Mutating a minibinder against an N-acetyltransferase domain

Our target is an N-acetyltransferase domain-containing protein from Xanthomonadaceae: MSPLIETDRLHLRLLRDDDVDAAGMLALLNEPGFHEFIADRGVRTLEQARDYIHKGPFVSYAANGFGMYVIERREDGAWMGNAGLVRRNGLVHVDIGYALLGDFVGQGYALEAARGVVKHAREVLGIATLCAIVSKGNARSVCLLEKLGFVADGVTRLPGEEEDVLLFLLEKA

Our starting design is a minibinder of 74 residues: MDLIEEVEEFVKKQYKDINDEELLKELIEIFKKMIERSKENGRNVEVRLKIWKEILKQIKTKEEIKDFIEDLIQ

This is the structural model for those sequences.
């Protein structure tokens, strides 16, 4: 399947229910940074990762026309992480998300992917306003959002969550 | 109308071996509603239909269809 989003170095595409994407998701969901700043989803096996793909991304793609996408490097096909859009209960606006495998952090890939996602949201999906939520203390993500033009809009708490998160908006979408 | 018929035909063909007519009818009705909402909001329904077909090709068993429907309506 052709990529949905192309950038200078990256392709973003739908997740698939196959061994490659299951292994990538298993690795990503168990990155220390994922557990620290996002969540531990309890996914420990390839079978659980395939189930996660069905329950999250596939449902989102079907219901919303968007979701979290695989980031692949164009040069070598490396499976690098996820970037995309999420509709969350408790938030008025569509939420941008991104996460990389540790080996790819700090090289501008997340910002590049996120810029592609913003462009896709505006030009293909017709989404005027995006938001983002960030764990307190995640300075790297805050810096990335500011580079994208997001502006801090206080603190919020998702339904069922005990921790507050920082809220950012991009209104000129 | 062509798009609604296209969804119905795809589901019936894709799941011809699933012996649960009520389950497949429920799946079709969910997609019909999503088509109507997408038209009302001016969204590109053809792109969404392409995505739906790709996802449904990967949802193969009666149990997977049932779980998918439950997750969609939540």

The site centres on a target helix that presents Phe58, Val59, Tyr61, Ala62 and Ala63, a largely nonpolar patch with backbone groups open to hydrogen bonding at its end. The binder lays its third and fourth helices against it. Every structure here is computed, and every effect on binding is a prediction from a modelled interface, with nothing measured. Each round mutates the best binder so far, which we call the working design.

1. Trp52, on the binder's third helix, rests against the target's Ala62 and hydrogen-bonds to its backbone. Could you tell me whether methionine in place of Trp52 improves predicted affinity? No, it drops. Methionine only grazes Ala62, and its flexible side chain has neither a broad ring nor a hydrogen-bond donor, which probably accounts for the loss.

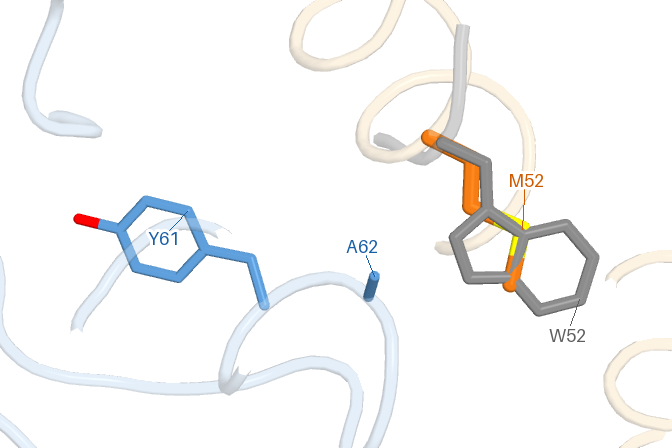
Methionine in place of Trp52 beside target Tyr61 and Ala62, with the old side chain gray, the new one orange and target residues blue. In every panel, a dashed line is a polar contact in that particular model; the text counts only contacts that most of the models share.

2. Trp52 therefore stays against the target's Ala62, while Glu64, on the binder's fourth helix, just brushes target His54. With histidine in place of Trp52 and tyrosine in place of Glu64, do we get an upgrade or a downgrade? A predicted downgrade. Histidine keeps the tryptophan's contacts, and tyrosine leans on His54 and hydrogen-bonds to target Asp51. However, the binder's Arg48 trades its backbone bonds to target Ala62 and Ala63 for a bond to target Asn64. That shift may be the cost, though we cannot assign it to either mutation.

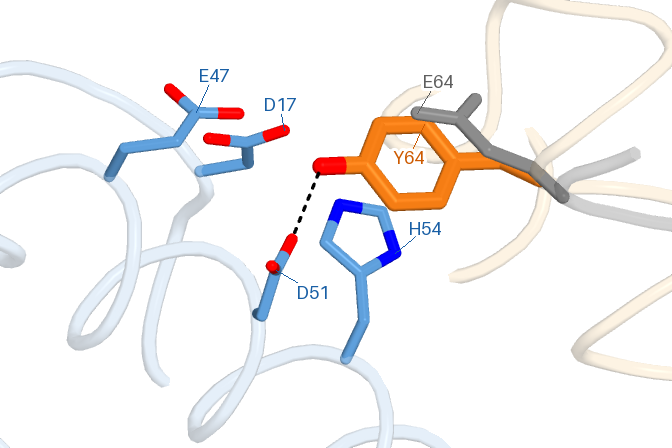
Tyrosine in place of Glu64, with target Asp17, Glu47, Asp51 and His54.

3. Glu64 scarcely reaches the target's His54, and its neighbour on the fourth helix, Asp67, has no steady partner. How would you classify glutamine in place of Glu64 with serine in place of Asp67: enhancing, neutral or detrimental? Enhancing, by prediction, and both mutations enter the working design. Ser67 hydrogen-bonds to target Lys55, while Gln64 skims target Asp17 and His54. The new bond may help, as may shedding negative charge near Asp17, but the two cannot be separated.

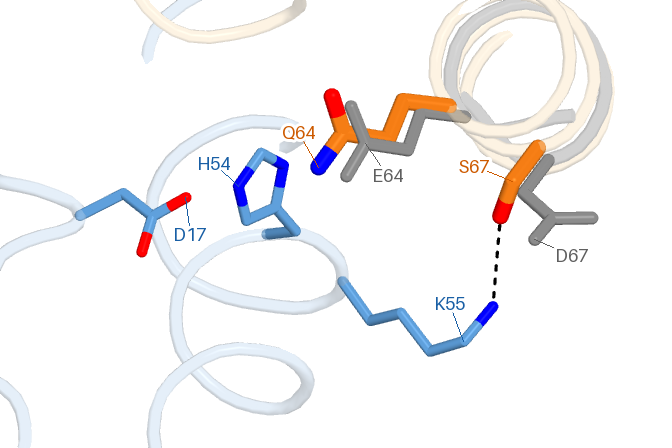
Glutamine in place of Glu64 and serine in place of Asp67, with target Asp17, His54 and Lys55.

4. Phe68, on the fourth helix, covers the target's Val59 and Ala62. Does leucine in place of Phe68 improve modelled affinity? No, it falls. Leucine keeps only Val59. Although the binder's Ile51 gains target Gly65, target Lys55 loses its hydrogen bond with binder Ser67 and its salt bridge with binder Asp71. The aromatic ring probably helps seat the whole helix.

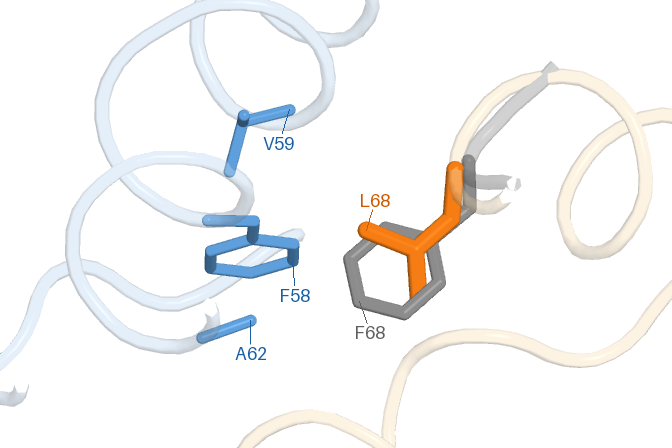
Leucine in place of Phe68, with target Phe58, Val59 and Ala62.

5. On the same helix, Ser67 bonds to the target's Lys55 and Leu72 lies against target Ala63. Is valine in place of Ser67, together with arginine in place of Leu72, an upgrade or a downgrade? A large predicted downgrade. The binder can no longer be placed reliably, so we have no new contacts to read. Removing a hydroxyl and putting a charge at a nonpolar contact are both plausible causes.

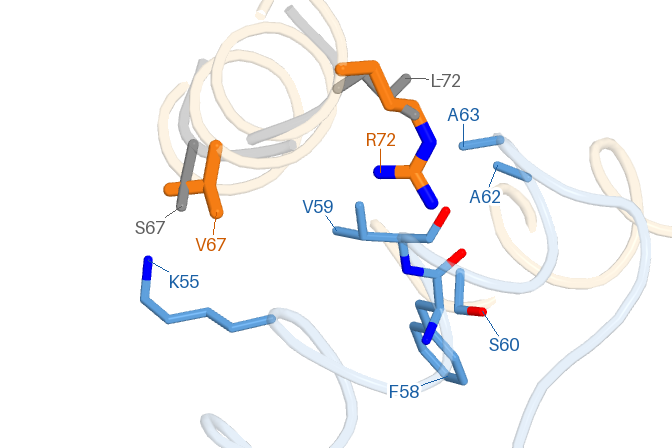
Arginine in place of Leu72 and valine in place of Ser67, laid onto the earlier pose beside target Lys55, Val59 and Ala63.

6. Arg48, on the third helix, hydrogen-bonds to the backbone of target Ala62 and Ala63, and the binder's Leu72 touches that same Ala63. Is valine in place of Arg48 with methionine in place of Leu72 enhancing, neutral or detrimental? Strongly detrimental, as computed. The binder adopts a different pose, with Val48 on target Ala152 and Met72 on target Cys143 and Glu146. Valine's side chain cannot hydrogen-bond, so an anchor may be gone, though methionine could share the blame.

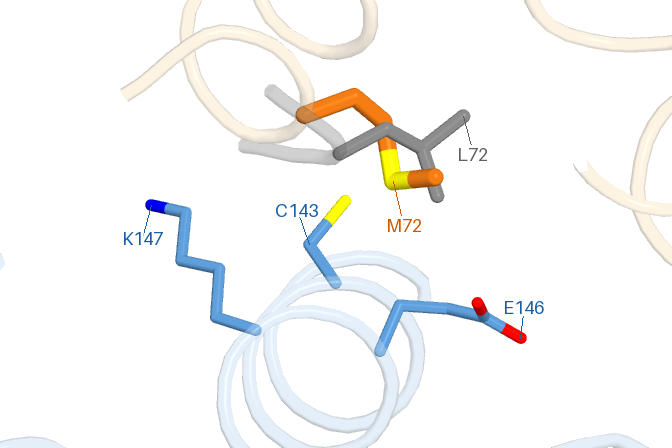
Methionine in place of Leu72, with the old binder laid onto the new pose beside target Cys143, Glu146 and Lys147.

7. Glu54, on the third helix, makes only glancing contact with the target's Met1. Can you tell me whether valine in place of Glu54 raises expected affinity? No, it drops. Valine does settle against Met1, so the contacts leave this result unexplained. One possibility is that valine, branched close to the backbone, suits this turn of helix less well than glutamate.

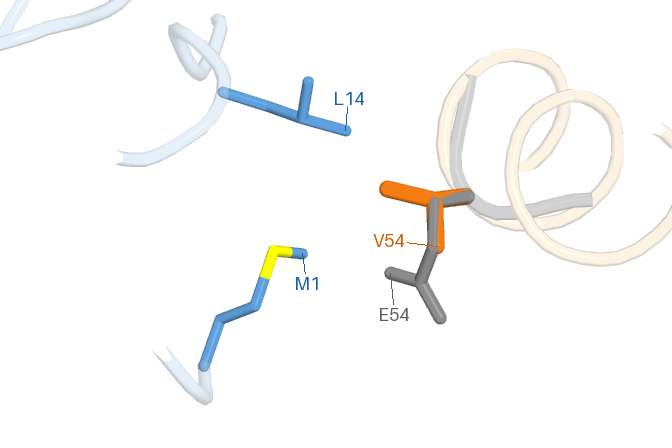
Valine in place of Glu54, with target Met1 and Leu14.

8. The binder's Gln64 skims target Asp17 and His54, and its Phe68 covers target Val59 and Ala62. Is leucine in place of both Gln64 and Phe68 an upgrade or a downgrade? A downgrade in predicted binding. Leu64 meets His54, and the binder's Ile51, Ile55 and Ile59 gain target Gly65, Ala62 and Phe58 respectively. Yet Leu68 again misses Ala62, and binder Asp71 again loses its salt bridge to target Lys55. The extra packing apparently cannot make up for the ring.

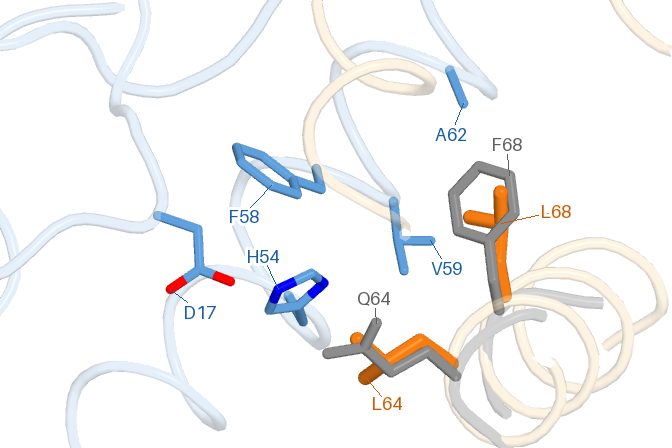
Leucine in place of both Phe68 and Gln64, with target Asp17, His54, Phe58, Val59 and Ala62.

9. Return to the binder's Leu72, lying against the target's Ala63. How would you classify glutamine in place of Leu72: enhancing, neutral or detrimental? Strongly detrimental, by prediction. Glutamine hydrogen-bonds to the backbone of target Val59 but gives up the packing against Ala63. Since this mutation comes alone, it suggests that nonpolar contact is worth much more here than a polar bond.

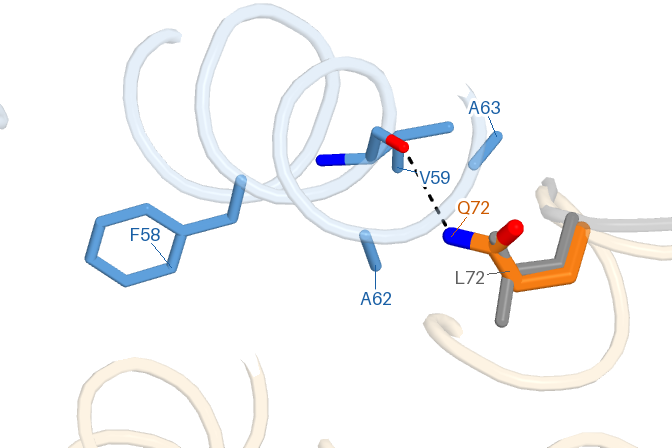
Glutamine in place of Leu72, with target Phe58, Val59, Ala62 and Ala63.

10. Ile51, on the third helix, presses against target Tyr61. Asp71, on the fourth, touches target Val59 and forms a salt bridge with target Lys55. Do phenylalanine in place of Ile51 and serine in place of Asp71 improve computed affinity? No, it drops sharply. Phe51 leaves Tyr61 for target Leu4, Leu14 and Gly65, and binder Met34 gains target Ala62. Ser71 keeps Val59, but Lys55 loses both the salt bridge and its bond to binder Ser67. Either the shifted packing or the lost polar links could be responsible.

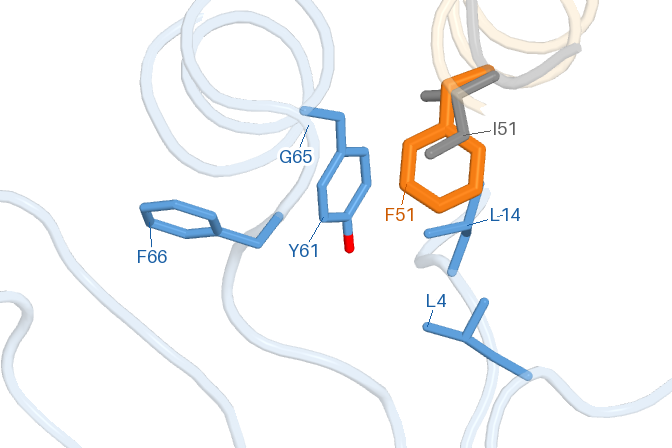
Phenylalanine in place of Ile51, with target Leu4, Leu14, Tyr61, Gly65 and Phe66.

11. The binder's Arg48 still bonds to the backbone of target Ala62 and Ala63. Is histidine in place of Arg48 an upgrade or a downgrade? A predicted upgrade, and it joins the working design. Histidine hydrogen-bonds to the backbone of target Ala62 and Gly65 and nestles against target Asn64 and Gly65. Binder Met34 gains target Ala63, and binder Asn44 bonds to the backbone of target Val124, although binder Phe68 slips off target Val59 and binder Arg43 nears the like charge of target Arg87. The compact ring probably fits the end of the target helix better than a long, flexible arginine.

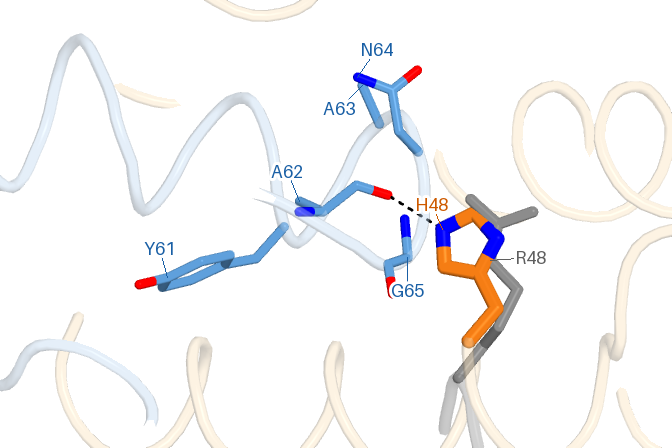
Histidine in place of Arg48, with target Tyr61, Ala62, Ala63, Asn64 and Gly65.

12. Arg43, in a binder loop, now sits near target Arg87. Gln58, on the third helix, touches target Arg16 and Phe58 and bonds to the backbone of target Asp17. Is tyrosine in place of Arg43 with glutamate in place of Gln58 enhancing, neutral or detrimental? Neutral, as modelled, so neither is kept. Tyr43 lies against target Phe66 and Ile127, while Glu58 keeps Asp17 and Phe58 but loses Arg16. Binder Val47 gains target Leu125, and binder Leu72 leaves target Ala63. Gains and losses may simply cancel.

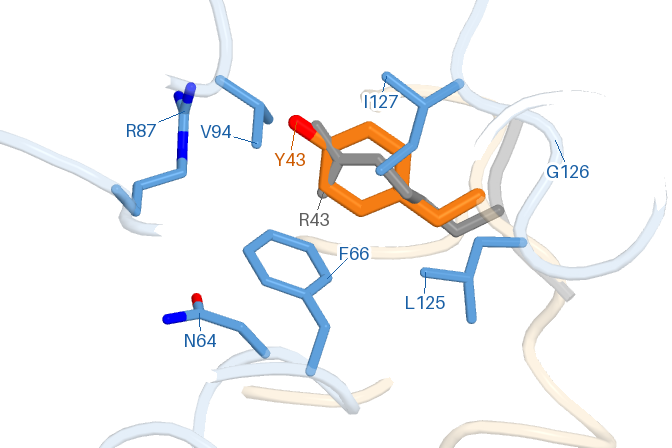
Tyrosine in place of Arg43, with target Phe66, Arg87, Leu125 and Ile127.

13. The binder's Gln58 thus still reaches target Arg16, Asp17 and Phe58. Would you tell me whether asparagine in place of Gln58 improves predicted affinity? No, it drops. Only the contact with Phe58 survives. Asparagine offers the same amide on a side chain one carbon shorter, probably too short to reach the backbone of the target loop.

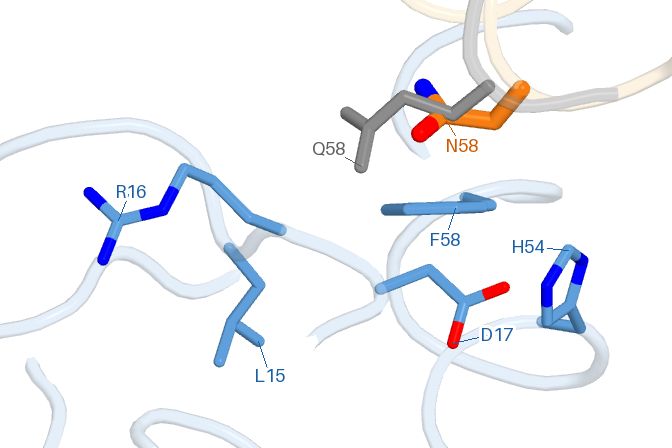
Asparagine in place of Gln58, with target Leu15, Arg16, Asp17 and Phe58.

14. The binder's Arg43 lies near target Arg87, and its Phe68 rests on target Ala62. With lysine in place of Arg43 and tyrosine in place of Phe68, have we an upgrade or a downgrade? A large downgrade in computed binding. Lys43 hardly meets target Asn64 and Leu125, while Tyr68 moves onto target Phe58 and bonds to its backbone. Binder Met34 picks up Ala62, but binder Asn44, Val47 and Leu72 lose links to target Leu125, Val124 and Ala63 respectively. Accommodating the new hydroxyl may tilt the binder, though lysine's part is unknown.

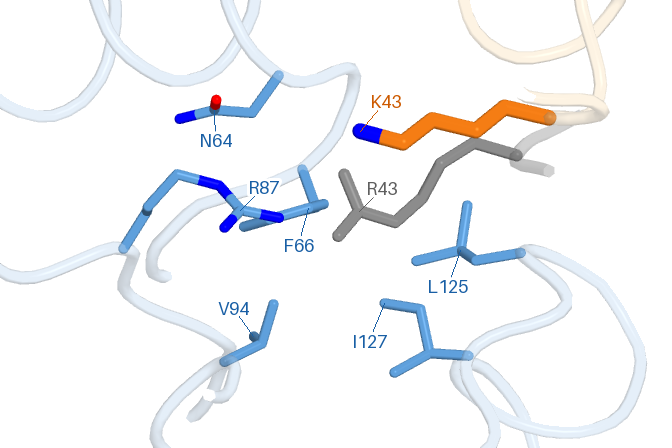
Lysine in place of Arg43, with target Asn64, Phe66, Arg87 and Leu125.

15. Lys50, on the third helix, has no lasting contact with the target. How would you classify alanine in place of Lys50: enhancing, neutral or detrimental? Detrimental, by prediction. Alanine finds no partner either, and the only gain is binder Val47 against target Leu125. The contacts do not explain the decline.

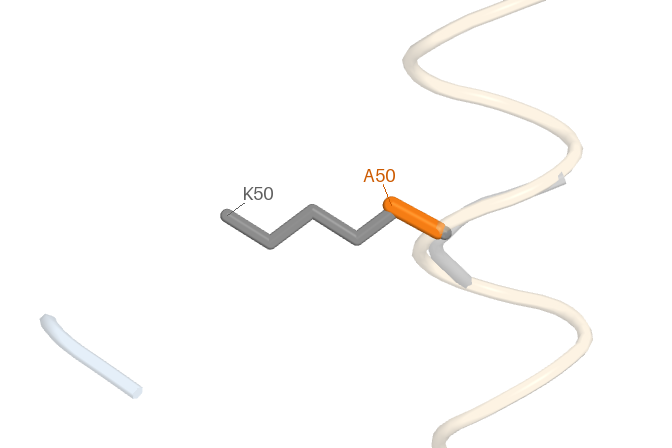
Alanine in place of Lys50, with no target residue near enough to draw.

16. Ile55, on the third helix, sits against the rings of target Phe58 and Tyr61. Does valine in place of Ile55 improve expected affinity? Yes, it rises, and valine enters the working design. It keeps both rings, while binder Glu54 gains target Leu14, binder Gln58 bonds to the backbone of target Leu15, and binder Phe68 reaches target Phe58. Trimming a carbon probably lets the surrounding residues settle closer.

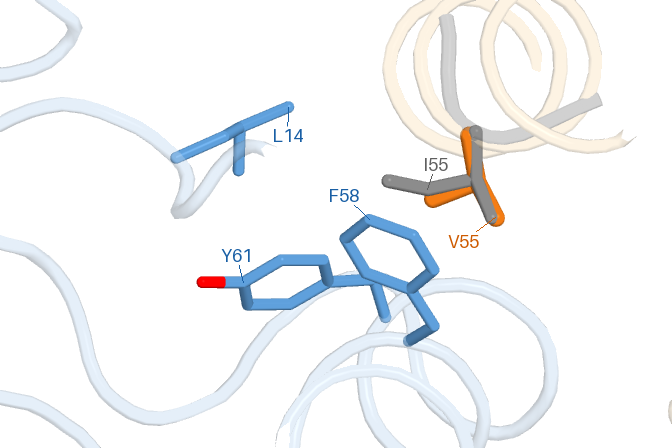
Valine in place of Ile55, with target Leu14, Phe58 and Tyr61.

17. Ile69, on the fourth helix, has no consistent partner on the target. Is valine in place of Ile69 an upgrade or a downgrade? Neither; the prediction is a sideways move, and isoleucine stays. Valine makes no steady contact either, so this small trim presumably leaves the binding face undisturbed.

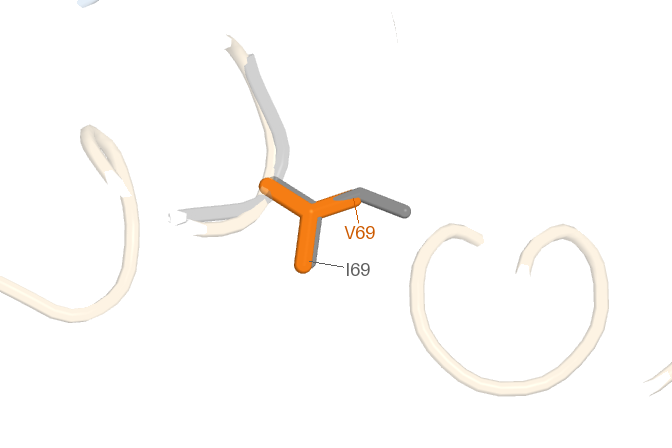
Valine in place of Ile69, with no target residue near enough to draw.

The best design overall is the working design from round 16, which is predicted to bind far better than the start, with a confidently modelled interface. It carries histidine in place of Arg48, valine in place of Ile55, glutamine in place of Glu64 and serine in place of Asp67.

Here is its sequence: MDLIEEVEEFVKKQYKDINDEELLKELIEIFKKMIERSKENGRNVEVHLKIWKEVLKQIKTKEQIKSFIEDLIQ

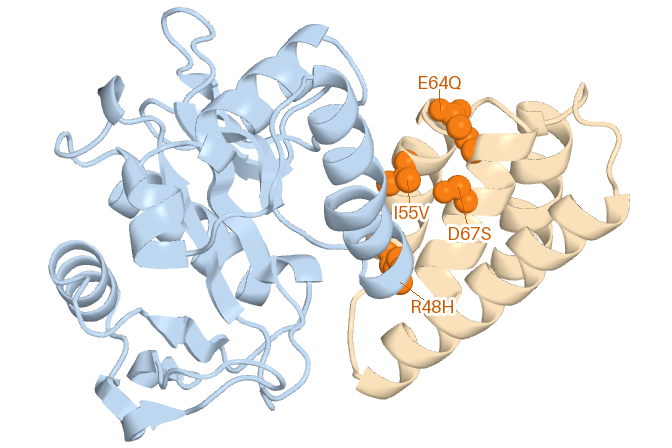
The whole final complex, with the target pale blue, the binder pale orange and the side chains that differ from the start as orange spheres.

So what does this target want from a binder? The predictions favor a closely fitted nonpolar face over the target helix from Phe58 to Ala63. On the binder, that means a broad ring at Trp52, a small branched side chain at Val55, a plain aromatic ring at Phe68 and an aliphatic side chain at Leu72, with Ile51 against target Tyr61.

Around that face, they favor polar groups that reach the target's backbone. The binder's compact His48 meets the end of the target helix, its longer Gln58 reaches target Leu15 and Asp17, and its Asn44 holds target Val124 and Leu125. Binder Asp71 supplies a negative charge for target Lys55. The binder's uncharged Gln64 and Ser67 are favored as a pair, though neither keeps a steady contact in the final model.

The predictions argue against shortening the binder's Gln58, making Leu72 polar, or exchanging the rings of Trp52 and Phe68 for methionine and leucine. They also favor leaving its Lys50 and Glu54 alone, for reasons the contacts do not reveal. Above all, they discourage collecting new contacts at the expense of the central fit.